The target is the beta subunit of a bacterial ring-hydroxylating dioxygenase. The site addressed here is a helix and the loop that follows it, together with a nearby strand and the loop near the end of the chain.

Target sequence: MVSDPLLRQISDFIHHEARLCDESRYAEWEALWTEDGHYWVPRSDGLDPEKQVSHINDNRRRIHTRIAQLLTGTRHSQTPPSPMRRVVSGIVVEAIDGNDYVVGSNFILLELAIQSTRDVHVWGGRITHRLRQAGDGWLMAAKKVVLVDGDEPIPNISFLI

Starting binder, 78 residues: SEDEELQKYQKLLMDLAKKELEKAGLDFEYYEQNVFNFILKQMDDFMDNYSDDYKDFYNYFLKTILGNFVENFLKYLQ

Folding the sequences together gives this model.
Amino acid sequence: MVSDPLLRQISDFIHHEARLCDESRYAEWEALWTEDGHYWVPRSDGLDPEKQVSHINDNRRRIHTRIAQLLTGTRHSQTPPSPMRRVVSGIVVEAIDGNDYVVGSNFILLELAIQSTRDVHVWGGRITHRLRQAGDGWLMAAKKVVLVDGDEPIPNISFLI
Amino acid sequence: SEDEELQKYQKLLMDLAKKELEKAGLDFEYYEQNVFNFILKQMDDFMDNYSDDYKDFYNYFLKTILGNFVENFLKYLQ
Repeated sequence: MVSDPLLRQISDFIHHEARLCDESRYAEWEALWTEDGHYWVPRSDGLDPEKQVSHINDNRRRIHTRIAQLLTGTRHSQTPPSPMRRVVSGIVVEAIDGNDYVVGSNFILLELAIQSTRDVHVWGGRITHRLRQAGDGWLMAAKKVVLVDGDEPIPNISFLI
Repeated sequence: SEDEELQKYQKLLMDLAKKELEKAGLDFEYYEQNVFNFILKQMDDFMDNYSDDYKDFYNYFLKTILGNFVENFLKYLQ
């Protein structure tokens, strides 16, 4: 069981991370990651990433390259960047591993495909964050996003989900 | 700087991939993220096995990957 002040810190980090994603604040979002960071959007929960291609499966070097590419402003699928707003709820600390906190949450995201169809896409699913205490703050060691329809033909995830 | 060099080569690689998809009649905007993920995997594998220099990967891409880009990309998607 975590204390109320600690749960508030964890929740504040998660909501901050979500806002950086919504606002496409790429450099600030990258700064949240640990050196052993893992950003993963599998097609379905529990699959071996060595056996099935994920929507996103980045180690720290790949995170850096992805952010560098996004910062060029030349990605067609984010020119202009999609207007986005997400709600994150159901934040639960599921495990504690030393200084790492495994935190589950749910999200719903409205994304306007302004650069193409101008449809509002609804994205939703479960997020698992691995958050690491670092000094008097927090870093993100892992973010796993399992979409409700992740194993269906879904649109490109060309933004920070 | 290193970040500026990375951004330069990422743009060049994506431009080359765009041309290959267009020659094959494929919609680059539809495949853009998949193309990026494929190239990212190739770069990551190259850096693990050979060199972490972005220019070295770009030259490797030109010589080894680009010639069969669409065929290998479509296999990657499967």

All structures and binding effects described here are computed predictions, not experimental findings. Each mutant is compared with the baseline, the best design so far.

The first mutation is p.Gln10Leu, in the binder's first helix, where glutamine rests against target Thr65. With it, the binder may well bind far more avidly, according to the prediction. Leucine touches Ala68 and Gln69 as well as Thr65, probably because a nonpolar side chain suits the methyl and methylene groups on this helix face. This mutant becomes the baseline.

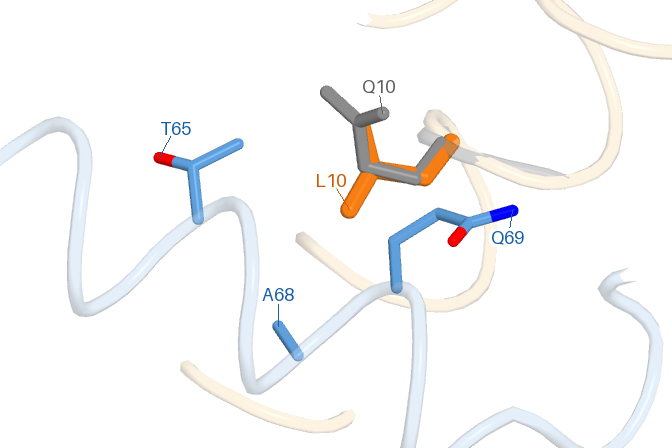
The p.Gln10Leu site with Thr65, Ala68 and Gln69, showing the old side chain in gray, the new in orange and target residues in blue. Dashes in these pictures mark polar contacts in a single prediction; the text goes by what most predictions agree on, which may be fewer bonds.

In the binder's second helix, p.Glu32Leu replaces a glutamate that lies against target Arg75 and His76 and hydrogen bonds to the His76 and Ser77 backbone and the Ser77 side chain. With leucine in place, the binder is predicted to fall far below the baseline. No reliable bound arrangement emerges, plausibly because leucine cannot accept those hydrogen bonds.

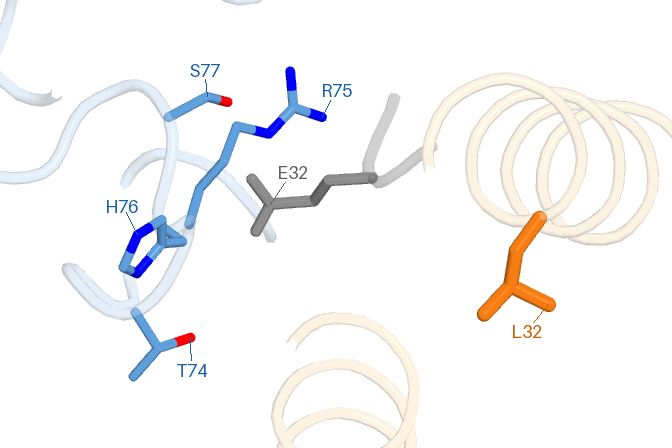
The p.Glu32Leu mutant overlaid on the baseline pose, with target residues Thr74 to Ser77.

Binder Lys11 touches target Thr72 and Thr74. Should p.Lys11Trp be adopted, the target is expected to be held more weakly. Tryptophan finds no lasting contact, and binder Leu6 and Leu10 both lose Ala68. A rigid ring seems a poor substitute for a flexible chain here.

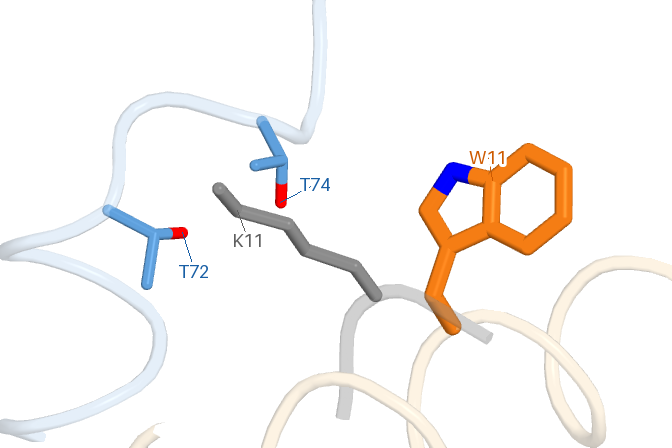
The p.Lys11Trp site with target Thr72 and Thr74.

Next, p.Asp44Glu lengthens a second-helix side chain that forms salt bridges with target Arg61 and Arg62. This mutant's computed binding is weaker than the baseline's. Glutamate keeps the salt bridges and hydrogen bonds to Asn59, but the backbone hydrogen bond to Arg61 goes, as does binder Met47's contact with it. The extra methylene may shift the helix.

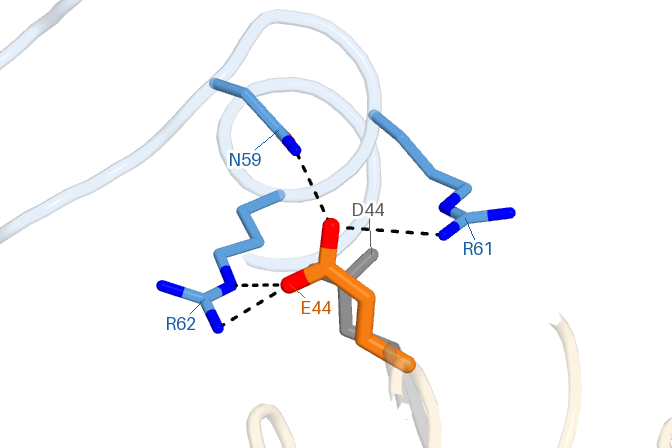
The p.Asp44Glu site with target Asn59, Arg61 and Arg62.

The mutation p.Gln7Phe alters a first-helix glutamine lying against target Ala68 and Thr72. Predicted binding trails the baseline by a wide margin. The ring adds contact with Gln69, but binder Leu10 loses Thr65 and Ala68, and Leu6 loses Ala68. Its bulk may displace these neighbors.

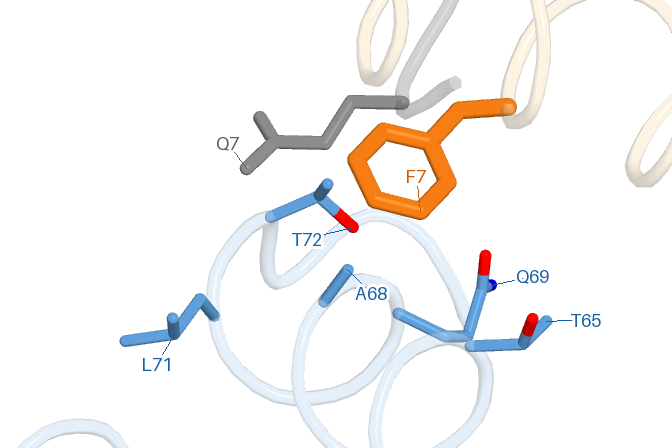
The p.Gln7Phe site with target Ala68, Gln69 and Thr72.

With p.Gln7Ala, which trims the same glutamine, the model suggests that the binder may well bind less avidly. Alanine touches only Thr72, and binder Leu10 again loses Ala68. Taken with phenylalanine, this suggests a preference for a medium-sized, perhaps polar, side chain.

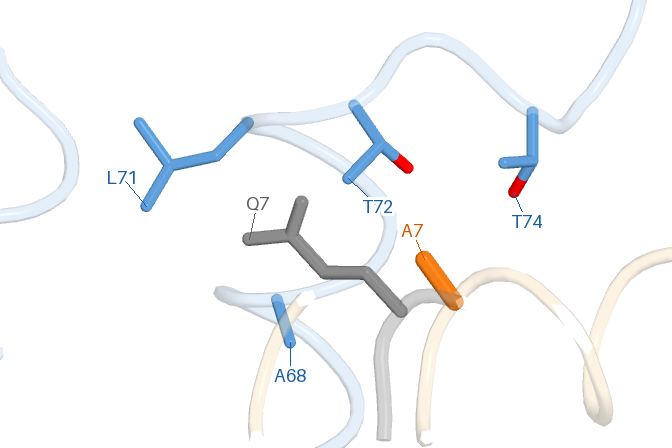
The p.Gln7Ala site with target Ala68 and Thr72.

Binder Asp48, in the second helix, forms a salt bridge with target Arg61. With p.Asp48Ser in place, the binder greatly underperforms the baseline in the prediction. Short, neutral serine only grazes Arg61, so the lost charge pairing is the likely cost.

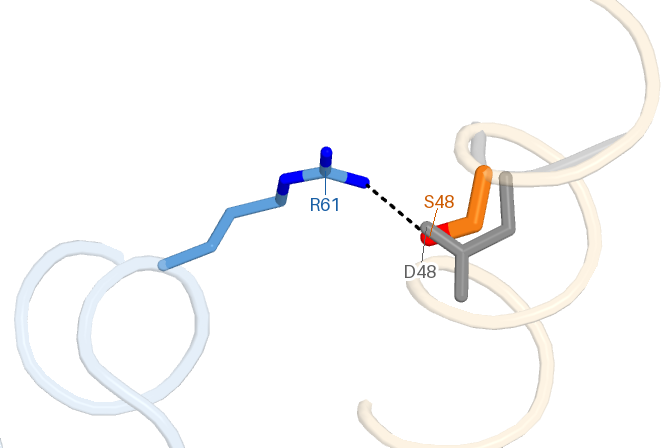
The p.Asp48Ser site with target Arg61.

Binder Leu6 sits against target Thr65 and Ala68. Should p.Leu6Tyr be adopted, the modelled hold on the target becomes far weaker. Tyrosine hydrogen bonds to Thr65 but gives up Ala68, while binder Leu10 loses both. The new bond apparently cannot repay the disturbed packing.

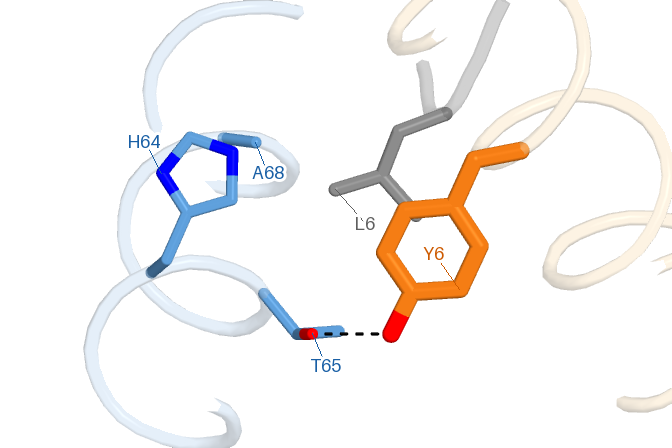
The p.Leu6Tyr site with target His64, Thr65 and Ala68.

The mutation p.Glu32Val returns to the glutamate bonded to target His76 and Ser77. This mutant's predicted binding is far weaker than the baseline's. The model cannot place the binder with confidence, and valine, like leucine, offers the loop no polar partner.

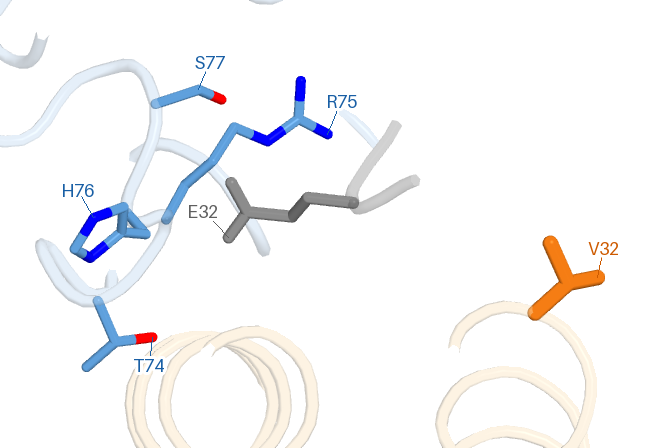
The p.Glu32Val mutant overlaid on the baseline pose, with target residues Thr74 to Ser77.

Nearby, p.Glu29Ser shortens a binder residue that only brushes target His76 and Asn156. Computed binding resembles that of the baseline. Serine hydrogen bonds to His76, but a bond at the interface's edge may gain little over one to water. Glu29 stays.

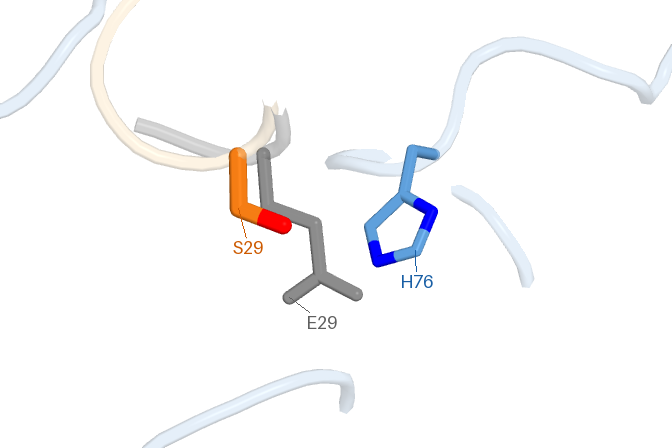
The p.Glu29Ser site with target His76.

Binder Gln33 touches target Asn156 and Ile157 and hydrogen bonds to the Ile157 and Ser158 backbone. With p.Gln33Asn, the prediction is that the binder may well bind more avidly. Asparagine keeps the Ile157 bond, drops the Ser158 bond and adds bonds to Arg66 and the His55 backbone, while its own backbone bonds to Asn156. The shorter amide seems well placed to link the target's strand, helix and terminal loop. The baseline now carries p.Gln10Leu and p.Gln33Asn.

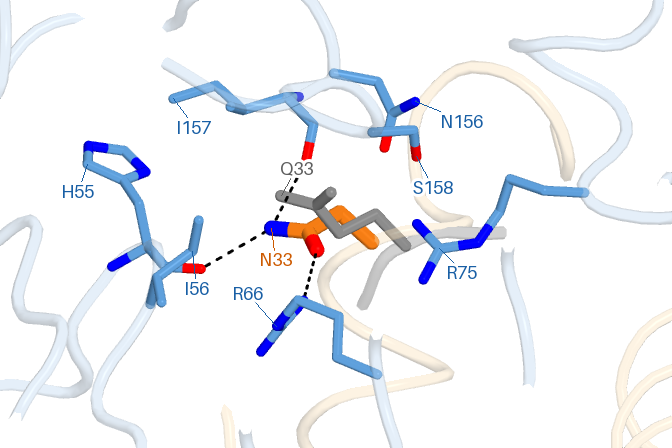
The p.Gln33Asn site with target His55, Arg66, Asn156, Ile157 and Ser158.

In this baseline, binder Leu10 touches target Thr65 and Gln69. With p.Leu10Trp in place, the binder is expected to underperform it by far. Tryptophan reaches the same residues, but binder Asn33 loses its bonds to His55 and Arg66. The large ring may disturb the fit well beyond its own position.

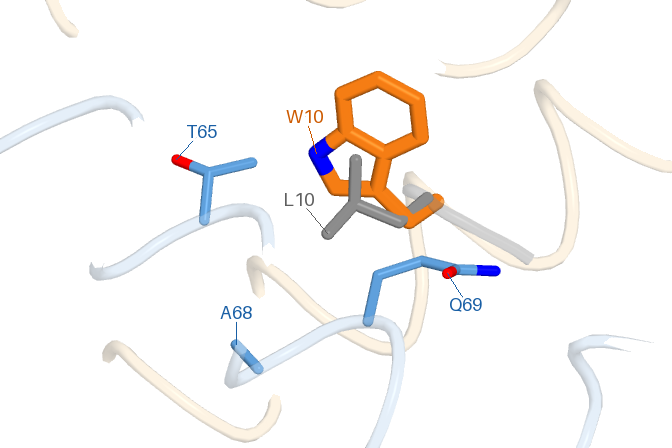
The p.Leu10Trp site with target Thr65, Ala68 and Gln69.

The mutation p.Lys11Glu reverses the charge beside target Thr72 and Thr74. Should it be adopted, the target is predicted to be held about equally tightly. Glutamate retains only Thr74. Given the tryptophan result, a flexible polar chain seems to matter more than its charge. Lys11 stays.

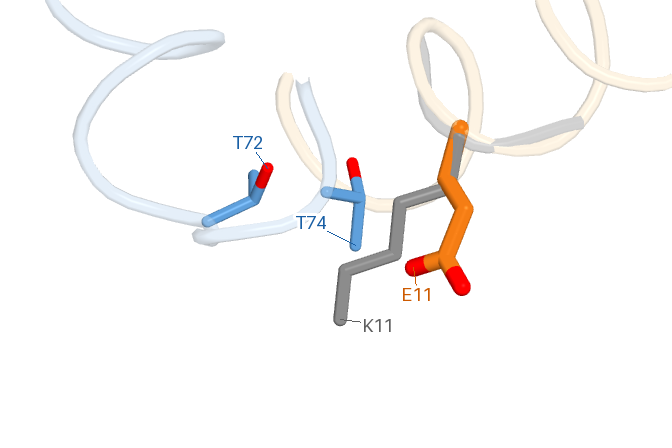
The p.Lys11Glu site with target Thr72 and Thr74.

Next, p.Leu10Lys changes the binder leucine facing target Thr65 and Gln69. This mutant's modelled binding is far weaker than the baseline's. No dependable pose is found. Partly burying a charge is probably costly where a compact nonpolar group fares best.

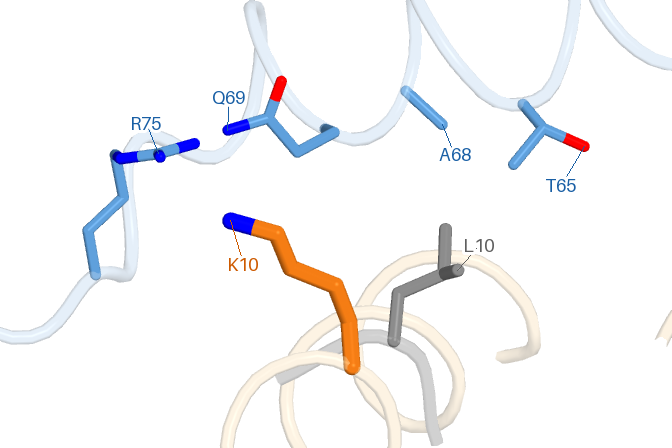
The p.Leu10Lys site with target Thr65, Ala68, Gln69 and Arg75.

The mutation p.Glu32Trp puts an indole in place of the carboxylate bonded to target His76 and Ser77. Predicted binding falls far behind the baseline's. The binder's placement is again uncertain, which suggests that added surface cannot replace those bonds.

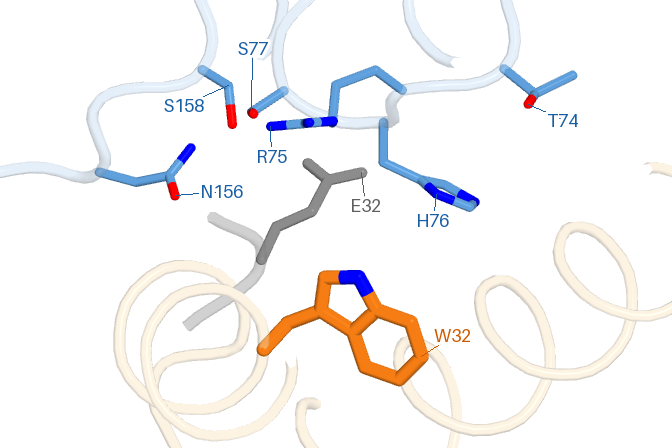
The p.Glu32Trp mutant overlaid on the baseline pose, with target Arg75, His76 and Ser77.

With p.Glu32Asp, which shortens that same carboxylate side chain, the binder may well bind less avidly, by the model's estimate. Aspartate preserves the His76 and Ser77 hydrogen bonds and forms a salt bridge with Arg75, but no longer rests against His76. The acid appears to preserve the pose, while glutamate's length gives the better fit.

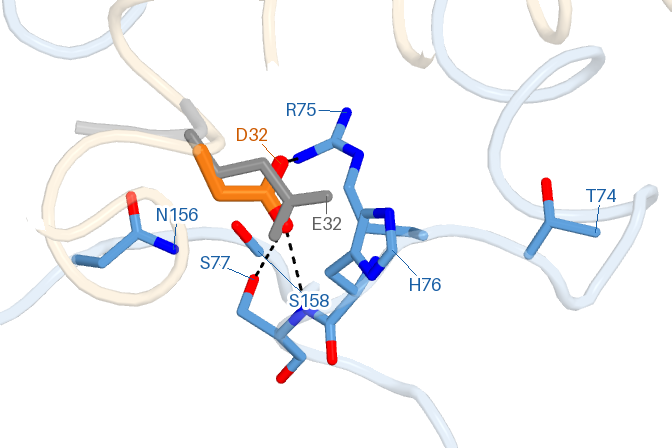
The p.Glu32Asp site with target Arg75, His76 and Ser77.

The mutation p.Glu32Thr offers the same target loop a hydroxyl instead. With it in place, the binder is computed to perform far below the baseline. No trustworthy complex results, so a short, neutral polar group is apparently not enough.

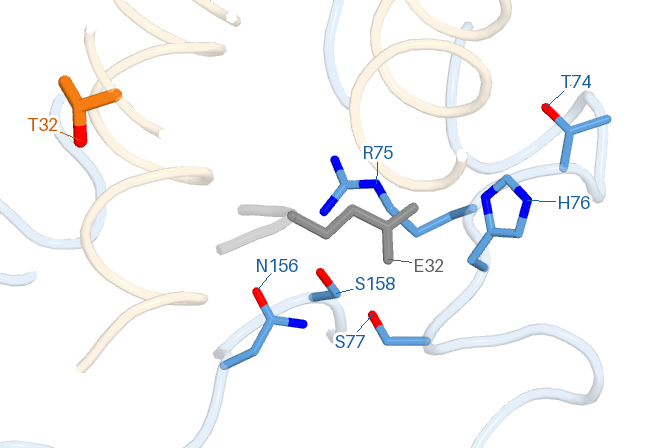
The p.Glu32Thr mutant overlaid on the baseline pose, with target Arg75, His76 and Ser77.

Binder Phe36, in the second helix, spans target Thr65, Arg66, Gln69 and Arg75. Should p.Phe36Leu be adopted, the target is expected to be held far more weakly. Leucine reaches only Arg66 and Gln69. The broad ring probably fills space between the target's helix and loop that leucine leaves open.

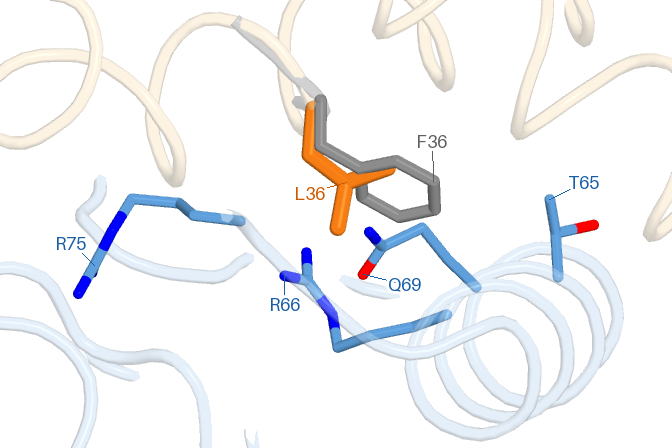
The p.Phe36Leu site with target Thr65, Arg66, Gln69 and Arg75.

One turn along, p.Leu40Met replaces a binder leucine touching target Arg62 and Thr65. This mutant's predicted binding is stronger than the baseline's. Methionine touches only Arg62, so its own contacts do not explain the gain. Its flexibility may let the binder settle differently: Tyr30 now hydrogen bonds to the target's Ile154 backbone, and Gln7 trades its bond to the Ala68 backbone for one to that of Thr65. The mutation is kept.

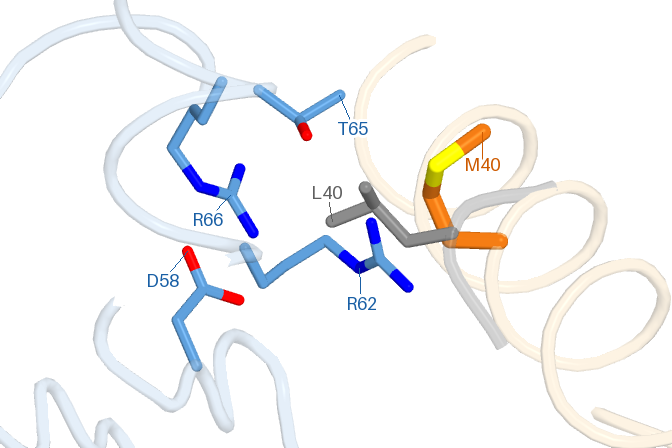
The p.Leu40Met site with target Arg62 and Thr65.

The best design combines p.Gln10Leu, p.Gln33Asn and p.Leu40Met. It is predicted to bind far better than the starting binder, with a confidently modelled interface.

Final binder: SEDEELQKYLKLLMDLAKKELEKAGLDFEYYENNVFNFIMKQMDDFMDNYSDDYKDFYNYFLKTILGNFVENFLKYLQ

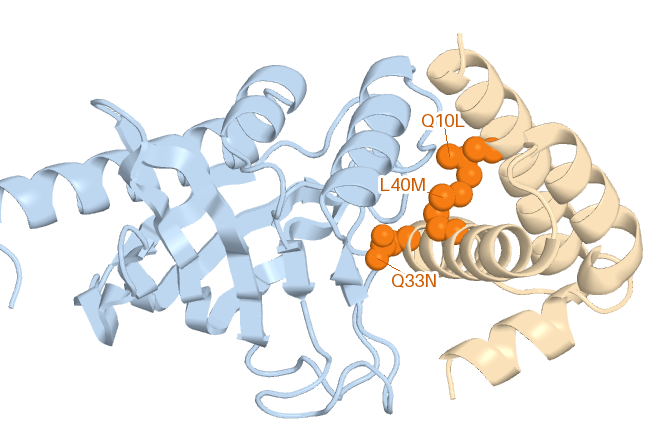
The final complex, with the target in pale blue, the binder in pale orange and the changed side chains as orange spheres.

Against this target, the predictions favor a binder whose second helix supplies well-placed polar groups beside an aromatic ring. Binder position 32 needs an acid, preferably glutamate, for the target's His76 and Ser77. Asparagine at 33 links the target's His55, Arg66 and Ile157, and the unmutated Asn37 also bonds to His55 and Arg66. Phenylalanine is preferred at 36 and methionine at 40. Aspartates are favored at 44 and 48, near target Arg61 and Arg62, although only Asp44 retains a salt bridge in the final model.

On the binder's first helix, the predictions favor moderate size: leucine at 6 and 10 and glutamine at 7, against the target helix from Thr65 to Gln69. Position 11 accepts lysine or glutamate, and position 29 glutamate or serine. They disfavor aromatic rings at 6, 7, 10 and 11, lysine at 10, trimming the side chains at 7, 36 or 48, lengthening the one at 44, and losing the carboxylate at 32.